Client: How does a nanobody grip a helical surface where greasy leucines, a methionine and a phenylalanine lie beside acidic and polar groups? My target is a GSKIP domain-containing protein from Lichtheimia.

Target sequence: MRKCSLDEELDAATREYDYGIVPGSCTVFVRDTANNVGRLDLTLLEDVLVVIDLTDQGYMVTSCSALSNAGLALATASKAQSHLNKPFETLESLLMAISPLFCQRFQEVLLSKLLQDPNTNKNSEEDVHQWVQPS

Starting nanobody: QVQLQESGGGLVEAGGSLRLSCLGSGLFSSLKLVGWFRQAPGKEREFVASIYIKDGVTNYADSVKGRFTISRDNAKNTVYLQMSSLKPEDTAVYYCAGYGRREGQVWGQGTQVTVSS

Here is the predicted structure of the unmutated complex.
């Protein structure tokens, strides 16, 4: 059983990853709390549509479609195809496995998070020194 | 509170190898992920590699793919960066950093890697 409700997890998923997918593209279209099943789709930055099931087994790509004939879209769709039927513990790890552009955006976001003061409204006069900086 | 300490830096000839270690203390096993970052003189700090502590999922910057390997030993609270086929462009101070939802963010003090031609 997951740590939070299905609805909470699905709602977080629709917003949490806009930095690394086509913004606003993550849409939940199945919310079956009785069977603990969610289903969403999203569009990767590589122009690939993926359908993802969320179950007690985790996140799984169940279908994918390239939305253009660009080489990157075709290569990414092929990579997503090779991961069909493979469950992932998190949506992050699923997206990292199939989307090179998601990986790049995650790297930038991670660095930004690591450099930010936990109180993010920090004014600039001390912001660099709130975080212990090497050298 | 989590503390991180890097080791293993040094001077190495191009084409050589080094292994960096990031030893954690405190609530290290509770971190979501640990990463390596580097900063060359006159440049901004950049991502090198990361690993999720729980499931071992890795992510690499394109510039190091195929040459560097990040790994973990949760029993020793240690994350490693195995660097191979080193180039002068890899010269930098390398930092270990950790991130967790409850633990926030933590940086190590850095270790110098210098690759001579």
């Amino acid at each position: 059983m997951r740590k939070c409700s299905l609805d909470e997890e699905l709602d977080a998923a629709t917003r949490e990853y806009d930095y690394g997918i086509v913004p606003g593209s993550c849409t939940v279209f199945v919310r079956d709390t009785a069977n603990n099943v969610g289903r969403l789709d999203l569009t990767l930055l590589e122009d690939v549509l993926v359908v993802i099931d969320l179950t007690d087994q985790g996140y799984m790509v169940t279908s994918c479609s390239a939305l253009s004939n660009a080489g990157l879209a075709l290569a990414t769709a092929s990579k997503a195809q090779s991961h069909l039927n493979k469950p992932f513990e998190t949506l992050e790890s699923l997206l990292m496995a199939i989307s090179p552009l998601f990986c790049q955006r995650f790297q930038e976001v991670l660095l930004s998070k690591l450099l930010q003061d936990p109180n993010t409204n920090k004014n600039s006069e001390e912001d660099v020194h709130q975080w212990v900086q090497p050298s | 509170q989590v503390q991180l300490q890097e080791s293993g830096g040094g001077l190495v000839e191009a084409g050589g190898s080094l292994r960096l270690s990031c030893l954690g203390s405190g609530l290290f096993s509770s971190l979501k992920l640990v990463g390596w970052f580097r900063q060359a003189p006159g440049k901004e700090r950049e991502f090198v590699a990361s690993i999720y502590i729980k499931d071992g999922v890795t992510n690499y910057a394109d510039s190091v793919k195929g040459r560097f390997t990040i790994s973990r030993d949760n029993a020793k609270n240690t994350v490693y960066l195995q660097m191979s086929s080193l180039k002068p462009e890899d010269t930098a101070v390398y930092y270990c950093a950790g991130y967790g939802r409850r633990e926030g963010q933590v940086w190590g003090q850095g270790t110098q890697v210098t690759v001579s031609s």

Consultant: It must cover the greasy parts without burying polar groups that lack partners. Every structure and binding change here is a prediction, not a measurement. Numbering runs sequentially along each chain, not by an antibody scheme. Edited residues are the binder's, and the starting design is our first reference.

Client: Binder Lys54 grazes target Glu89. Asn59, in CDR2, lies against Met96 and hydrogen-bonds to Gln107 and the Cys103 backbone. Would Lys54→Arg + Asn59→His be predicted to outcompete the reference?

Consultant: No, it would plausibly lose badly, and no reliable binding arrangement emerges. A ring may be unable to reproduce the amide's hydrogen bonds, though either edit could be responsible.

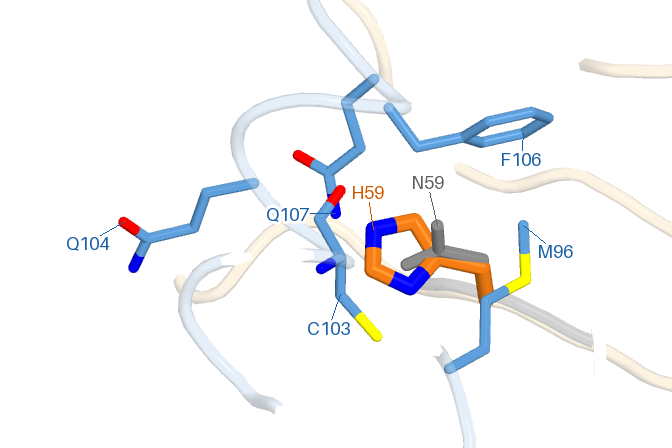
Asn59→His overlaid on the reference pose near target Cys103 and Gln107, with the old side chain gray, the new orange and target residues blue. Only one of the repeated predictions is pictured each time, with dashes for its possible hydrogen bonds; the text follows the consensus of the predictions, so the two can differ.

Client: Leu33, in CDR1, contacts target Phe106 and Leu110; Tyr99, in CDR3, contacts Leu114. Leu33→Thr + Tyr99→Thr would impair predicted recognition. True?

Consultant: Not true; modelled recognition improves, so this becomes the reference. Thr33 keeps Leu110, while Thr99 only brushes Leu110, Lys113 and Leu114. Smaller side chains may let the helix settle more comfortably, but the contacts alone don't explain the gain.

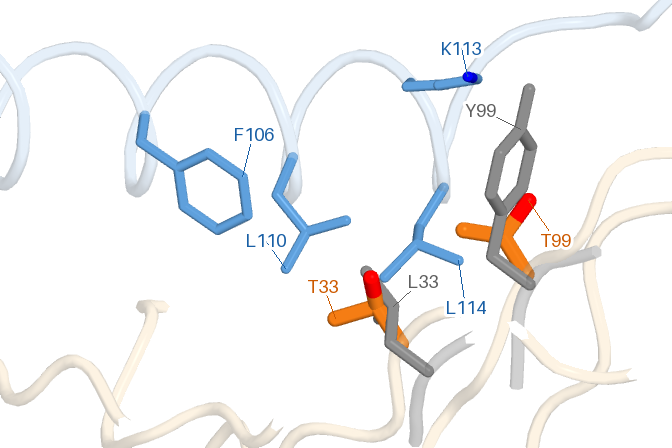
Leu33→Thr + Tyr99→Thr beside target Phe106, Leu110 and Leu114.

Client: Ser50 skims target Phe106 and Leu110, Asn59 has its hydrogen bonds, and Arg101 has no lasting partner. Tell me what Ser50→Arg + Asn59→Phe + Arg101→Asn does to predicted affinity.

Consultant: It lowers it sharply, leaving no credible complex. Arginine probably crowds a greasy patch with charge, and phenylalanine's side chain cannot replace those hydrogen bonds.

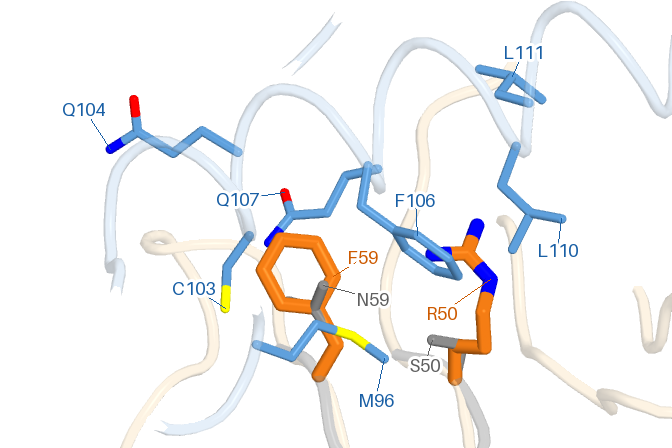
Ser50→Arg + Asn59→Phe overlaid on the reference pose near target Phe106, Gln107 and Leu110.

Client: Ser50 skims that patch, Tyr52 now just grazes target Thr90, Glu92 and Ser93, and Arg102 touches nothing consistently. Is the predicted binder worse after Ser50→Ala + Tyr52→Leu + Arg102→Lys?

Consultant: No, it is predicted to bind better, and we carry all three forward. Leu52 nestles against Glu92, Met96 and Phe106, while Ala50 and Lys102 make only faint contact. The binder shifts, and Asn59 stops packing against Gln107. Leucine's fit to the hydrophobic patch is a likely contributor, though it isn't isolated.

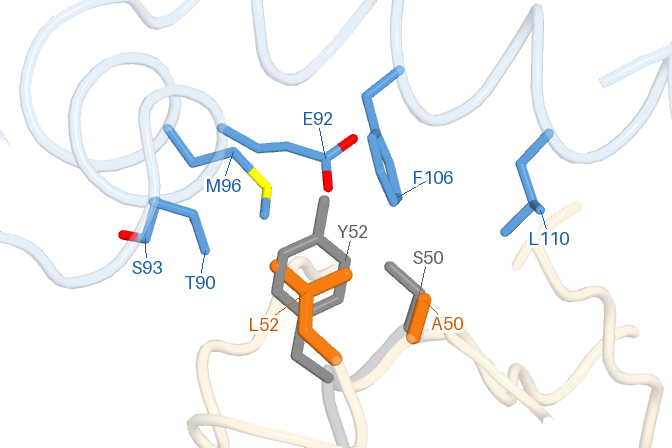
Ser50→Ala + Tyr52→Leu beside target Glu92, Met96 and Phe106.

Client: In CDR3, Ala97 rests on target Leu114 and Gly98 brushes it. If we swap in Ala97→Ile + Gly98→Ala, does the modelled hold differ?

Consultant: Yes, the predicted hold weakens. Ile97 adds Leu110, but the binder shifts. Framework Phe47 picks up Leu110 and Leu111 as Phe37 loses them, and Trp107 loses its hydrogen bond to the Leu114 backbone. Extra bulk may displace a well-seated framework.

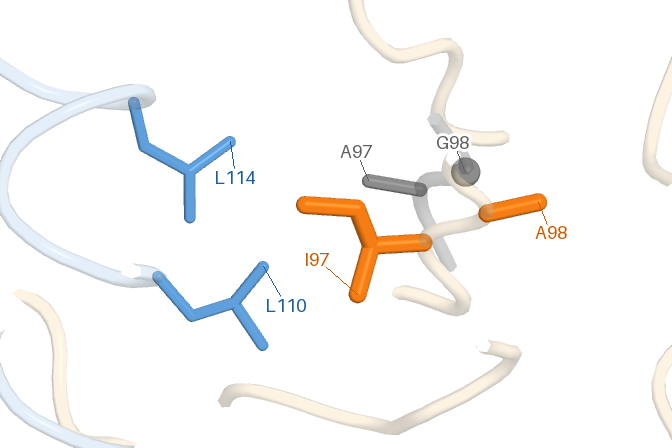
Ala97→Ile + Gly98→Ala beside target Leu110 and Leu114.

Client: Asp55, in CDR2, sits against target Glu89 despite their like charges, and Lys102 grazes Val132. Would Asp55→Leu + Lys102→Arg be expected to beat the reference?

Consultant: No, it would plausibly lose by far, with no dependable placement. Arg102 was tolerated earlier, so suspicion falls on Leu55: this polar edge may need a polar partner more than relief from repulsion.

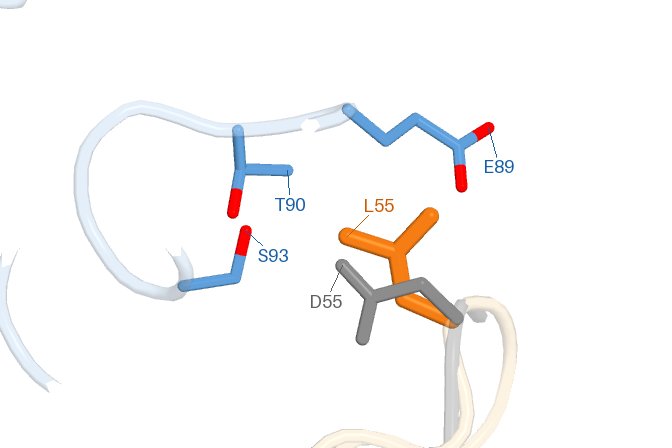
Asp55→Leu overlaid on the reference pose near target Glu89, Thr90 and Ser93.

Client: Val57 contacts target Ser93 and Met96, while Arg101 now brushes Glu16, Val132 and Ser135. Val57→Ala + Arg101→Pro would impair modelled recognition. True?

Consultant: Not true; predicted recognition improves, making this the reference. Ala57 keeps Ser93, and Pro101 has no regular partner. Elsewhere, binder Asp55 gains a hydrogen bond to Thr90, Gln105 gains one to the Gln116 backbone, and Phe47 meets Leu110. Trimming position 57 might let CDR2 settle, or proline might stiffen CDR3.

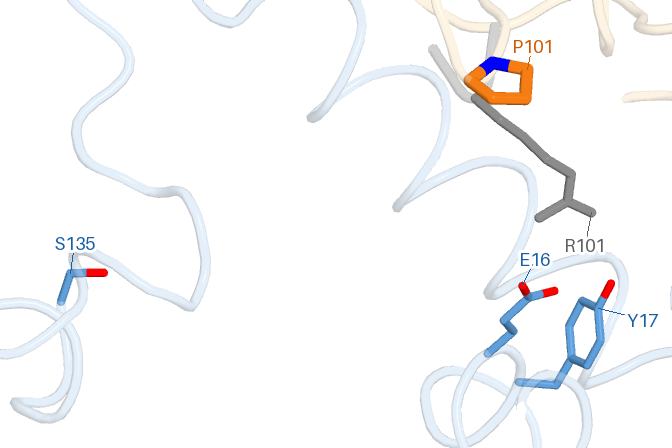
Arg101→Pro with target Glu16, Tyr17 and Ser135.

Client: Thr58 grazes target Met96, Asn59 bonds to Cys103 and Gln107, and Thr99 skims Leu110, Lys113 and Leu114. What does Thr58→Phe + Asn59→Tyr + Thr99→Met do to computed affinity?

Consultant: Computed affinity drops steeply, and no convincing complex forms. All three add bulk, and another ring at 59 suggests that spot needs a compact amide.

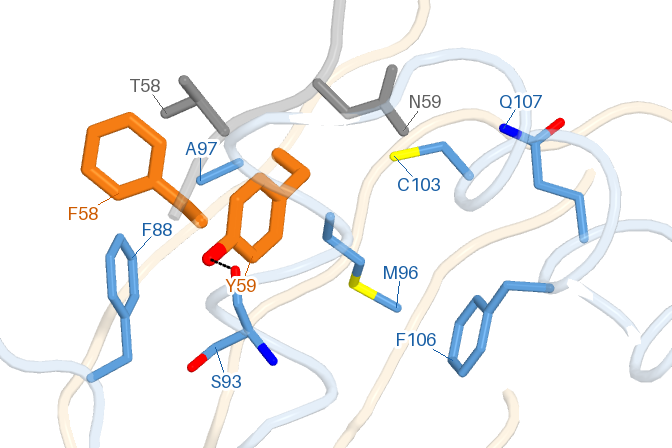
Thr58→Phe + Asn59→Tyr near target Met96, Cys103 and Gln107.

Client: Thr33 touches target Leu110, Lys54 lies against Glu89, and Asp55 hydrogen-bonds to Thr90 and Ser93. Is predicted binding worse after Thr33→Leu + Lys54→Pro + Asp55→Leu?

Consultant: Yes, it is predicted to be far worse. The binder docks differently, with Leu33 on Leu110 and Leu111, and both Pro54 and Leu55 on Met96. Stripped of its polar side chains, the loop tip seems to abandon the polar edge for greasier ground.

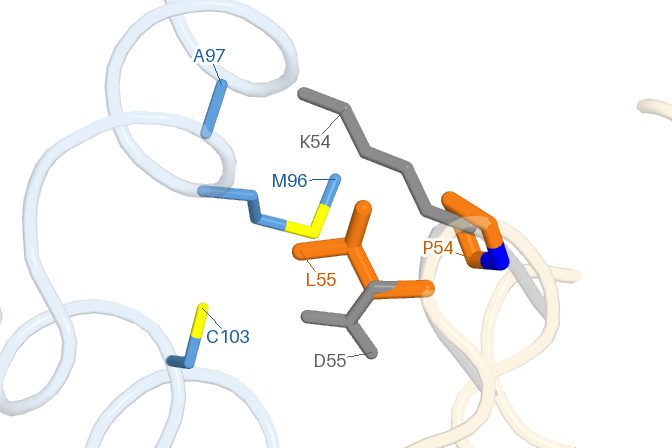
Lys54→Pro + Asp55→Leu near target Met96 and Cys103, with the old binder overlaid on the new pose.

Client: Asp55 bonds to that edge, while Gln105 contacts target Leu114 and Pro118 and bonds to the Gln116 backbone. Does swapping in Asp55→Asn + Gln105→Leu change the predicted grip?

Consultant: Yes, the modelled grip is far weaker, with no trustworthy arrangement. Leucine's side chain cannot hydrogen-bond, and asparagine accepts hydrogen bonds less strongly than aspartate, so both ends of the interface may suffer.

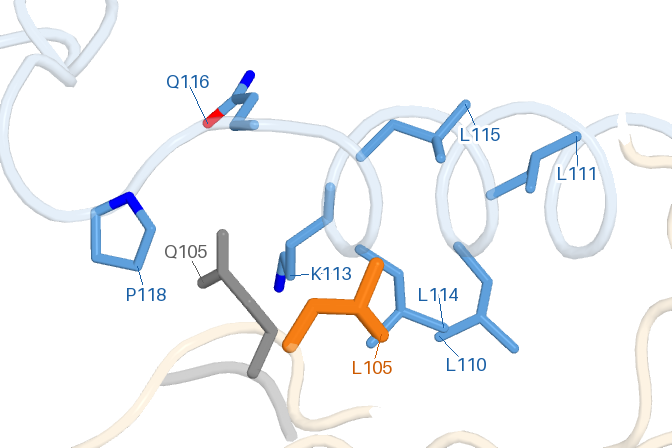
Gln105→Leu overlaid on the reference pose near target Leu114, Gln116 and Pro118.

Client: Leu52 contacts target Glu92, Ser93, Met96 and Phe106, and Ala97 touches Leu114. Would Leu52→Tyr + Ala97→Lys outcompete the reference in the predictions?

Consultant: No, it would plausibly fall far behind, and its position is unresolved. Earlier designs accommodated Tyr52, so a long, charged lysine against Leu114 is the stronger suspect.

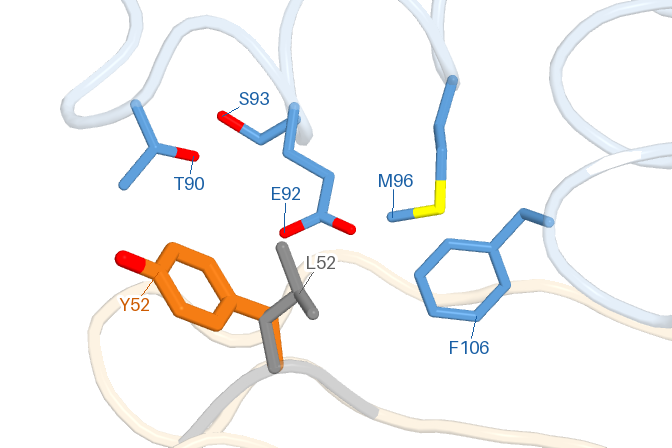
Leu52→Tyr overlaid on the reference pose near target Glu92, Met96 and Phe106.

Client: Lys32 forms a salt bridge with target Glu92, Asn59 bonds to Cys103 and Gln107, and Ala97 meets Leu114. Lys32→Arg + Asn59→Arg + Ala97→Val would impair predicted recognition. True?

Consultant: True, modelled recognition is severely impaired, with no clear docking. Arg32 keeps the charge, so crowding at 59 or 97 seems likelier to be the cause.

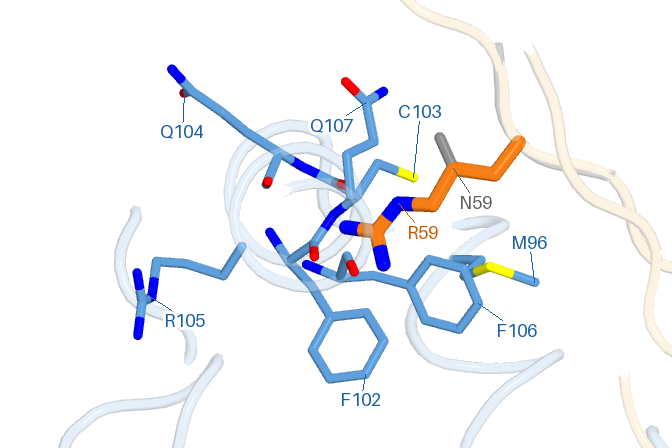
Asn59→Arg overlaid on the reference pose near target Cys103, Phe106 and Gln107.

Client: Leu52 reaches from target Glu92 to Phe106, and Asp55 bonds to Thr90 and Ser93. Tell me what Leu52→Ile + Asp55→Leu does to expected affinity.

Consultant: It lowers expected affinity. Ile52 retains only Met96, Leu55 touches Glu89 and Thr90 without hydrogen bonds, and binder Ala57 loses Ser93. Both packing and polar attachment appear to erode.

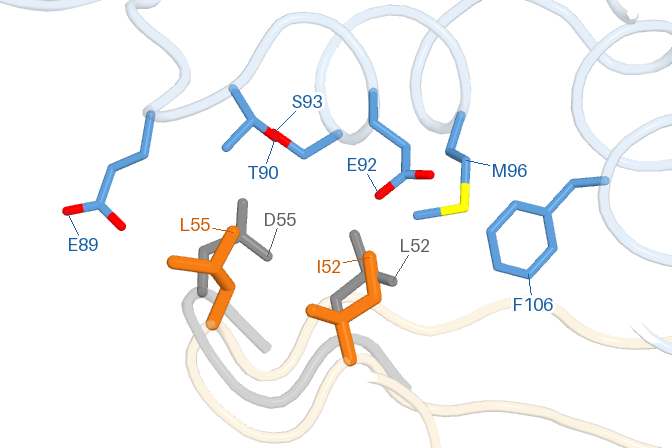
Leu52→Ile + Asp55→Leu beside target Thr90, Ser93, Met96 and Phe106.

Client: With those same reference contacts at stake, is the modelled binder worse after Leu52→Tyr + Asp55→Ala?

Consultant: Yes, predicted binding is much worse, and no pose is reliable. Alanine removes the repulsion with target Glu89 but also the hydrogen bonds, while tyrosine may fit less snugly than leucine.

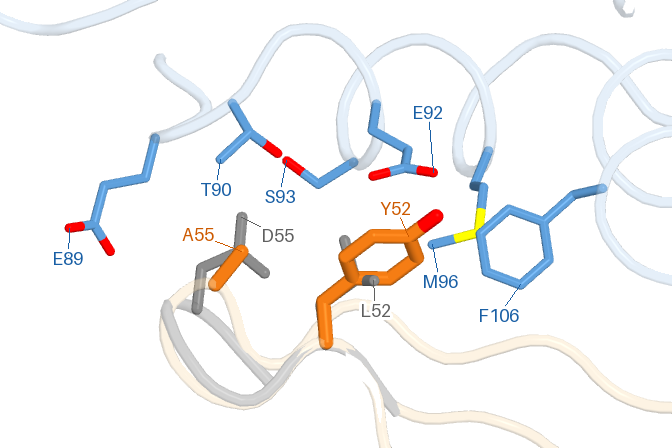
Leu52→Tyr + Asp55→Ala overlaid on the reference pose near target Glu89, Thr90 and Met96.

Client: Leu52 covers target Met96 and Phe106, and Thr99 lightly touches Leu110, Lys113 and Leu114. If we swap in Leu52→Ile + Thr99→Arg, does the computed hold differ?

Consultant: Yes, the computed hold loosens. Ile52 keeps Glu92 and Met96 but again misses Phe106, perhaps because it branches nearer the backbone. Arg99 meets Leu110 and brings positive charge close to Lys113. As the binder shifts, Thr33 and Phe47 lose Leu110, and Gln105 trades its Gln116 bond for contact with Asp117.

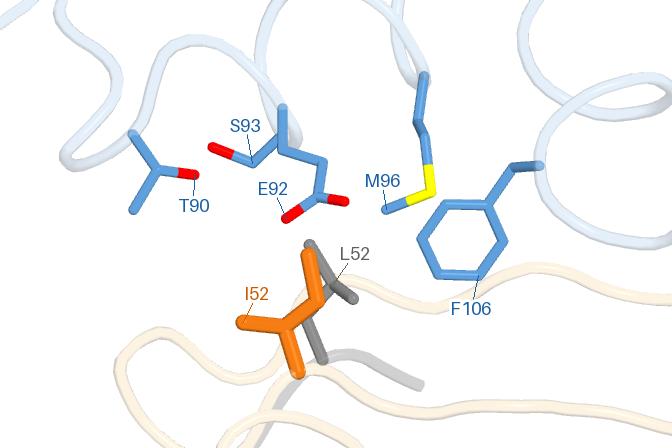
Leu52→Ile beside target Glu92, Met96 and Phe106.

Client: Lys54 lies against target Glu89, and Gly98 grazes Leu114. Would Lys54→Asn + Gly98→Trp be predicted to outcompete the reference?

Consultant: No, it would plausibly lose, although binder Gln105 gains a bond to the Lys113 backbone. Asn54 only brushes Glu89 and Thr90, and Trp98 still just grazes Leu114. Losing positive charge beside an acid may cost something that the large ring doesn't repay.

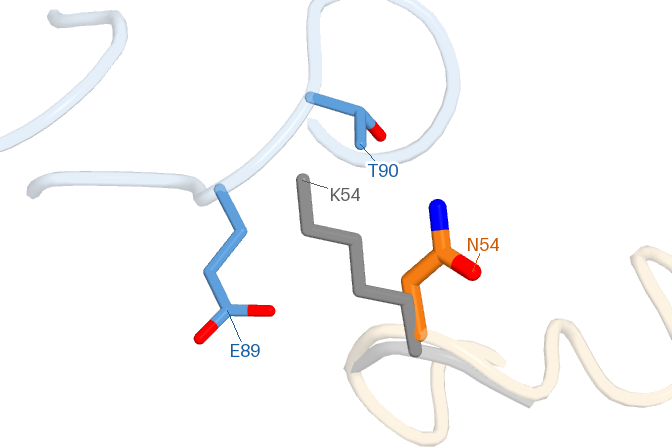
Lys54→Asn beside target Glu89 and Thr90.

Client: Leu52 covers target Met96 and Phe106, Ala57 touches Ser93, and Thr58 skims Met96. Leu52→His + Ala57→His + Thr58→Asn would impair predicted recognition. True?

Consultant: True, modelled recognition suffers greatly, and no believable complex appears. Polar rings probably suit neither the greasy patch nor the limited room beside Ser93.

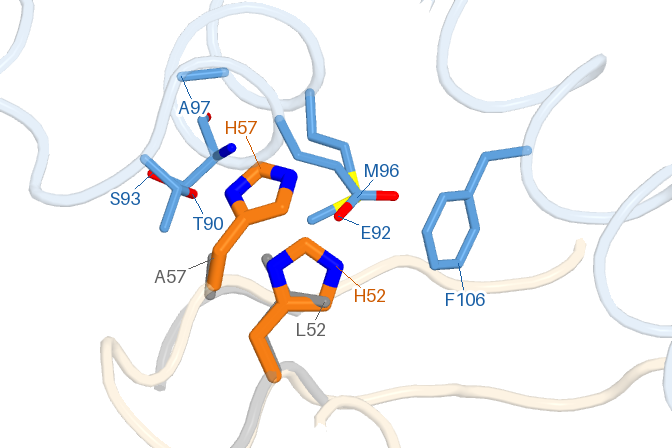
Leu52→His + Ala57→His overlaid on the reference pose near target Ser93, Met96 and Phe106.

Client: Lys32 pairs with target Glu92, Thr33 touches Leu110, and Ala57 touches Ser93. What does Lys32→Phe + Thr33→Pro + Ala57→Thr do to predicted affinity?

Consultant: Predicted affinity falls sharply, with no settled placement. Phenylalanine cannot form the salt bridge, and proline may distort CDR1, but the effects can't be separated.

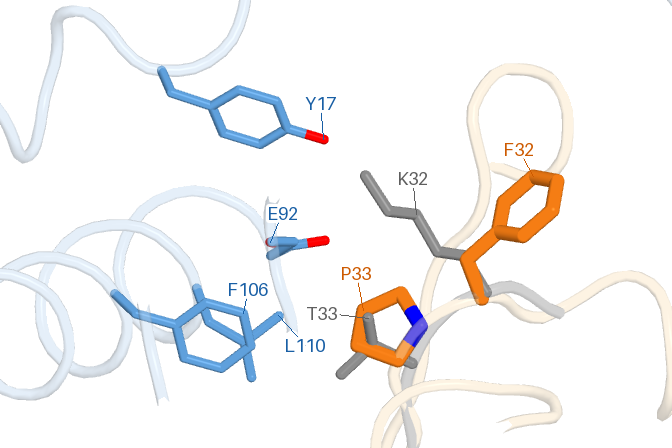
Lys32→Phe + Thr33→Pro overlaid on the reference pose near target Glu92 and Leu110.

Client: Which design comes out best?

Consultant: The one carrying Leu33→Thr + Ser50→Ala + Tyr52→Leu + Val57→Ala + Tyr99→Thr + Arg101→Pro + Arg102→Lys. It is predicted to bind far better than the start, with a confidently modelled interface.

Final nanobody: QVQLQESGGGLVEAGGSLRLSCLGSGLFSSLKTVGWFRQAPGKEREFVAAILIKDGATNYADSVKGRFTISRDNAKNTVYLQMSSLKPEDTAVYYCAGTGPKEGQVWGQGTQVTVSS

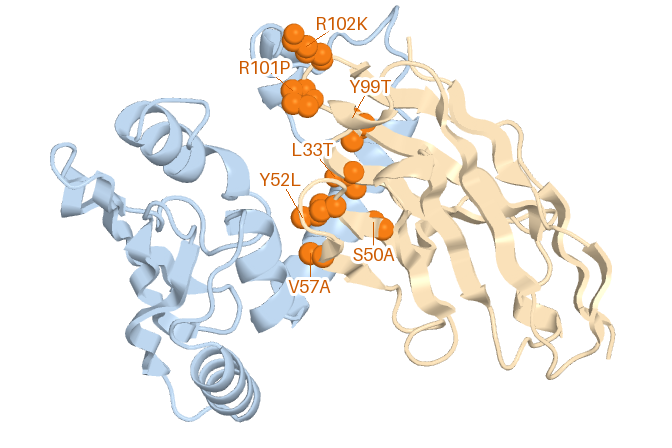
The whole final complex, with the target pale blue, the binder pale orange and side chains that differ from the start as orange spheres.

Client: So what does this target want from a binder?

Consultant: The predictions favor a hydrophobic center held by polar contacts, though edits came in groups, so individual preferences are inferences. Binder Phe37, Phe47 and Trp107, never edited, cover the target's leucines from Leu110 to Leu115, while Leu52 covers Met96 and Phe106.

Around them, the binder's Lys32 and Lys54 offer positive charge to target Glu92 and Glu89. Asp55 hydrogen-bonds to Thr90 and Ser93, the compact Asn59 amide to Cys103 and Gln107, and Gln105 to the Gln116 backbone.

Small side chains are favored at binder positions 33, 50, 57, 97 and 99. The predictions argue against bulk at 59 or 97, added positive charge near the target's leucines or Lys113, and giving up Asp55's hydrogen bonds to relieve its apparent charge clash.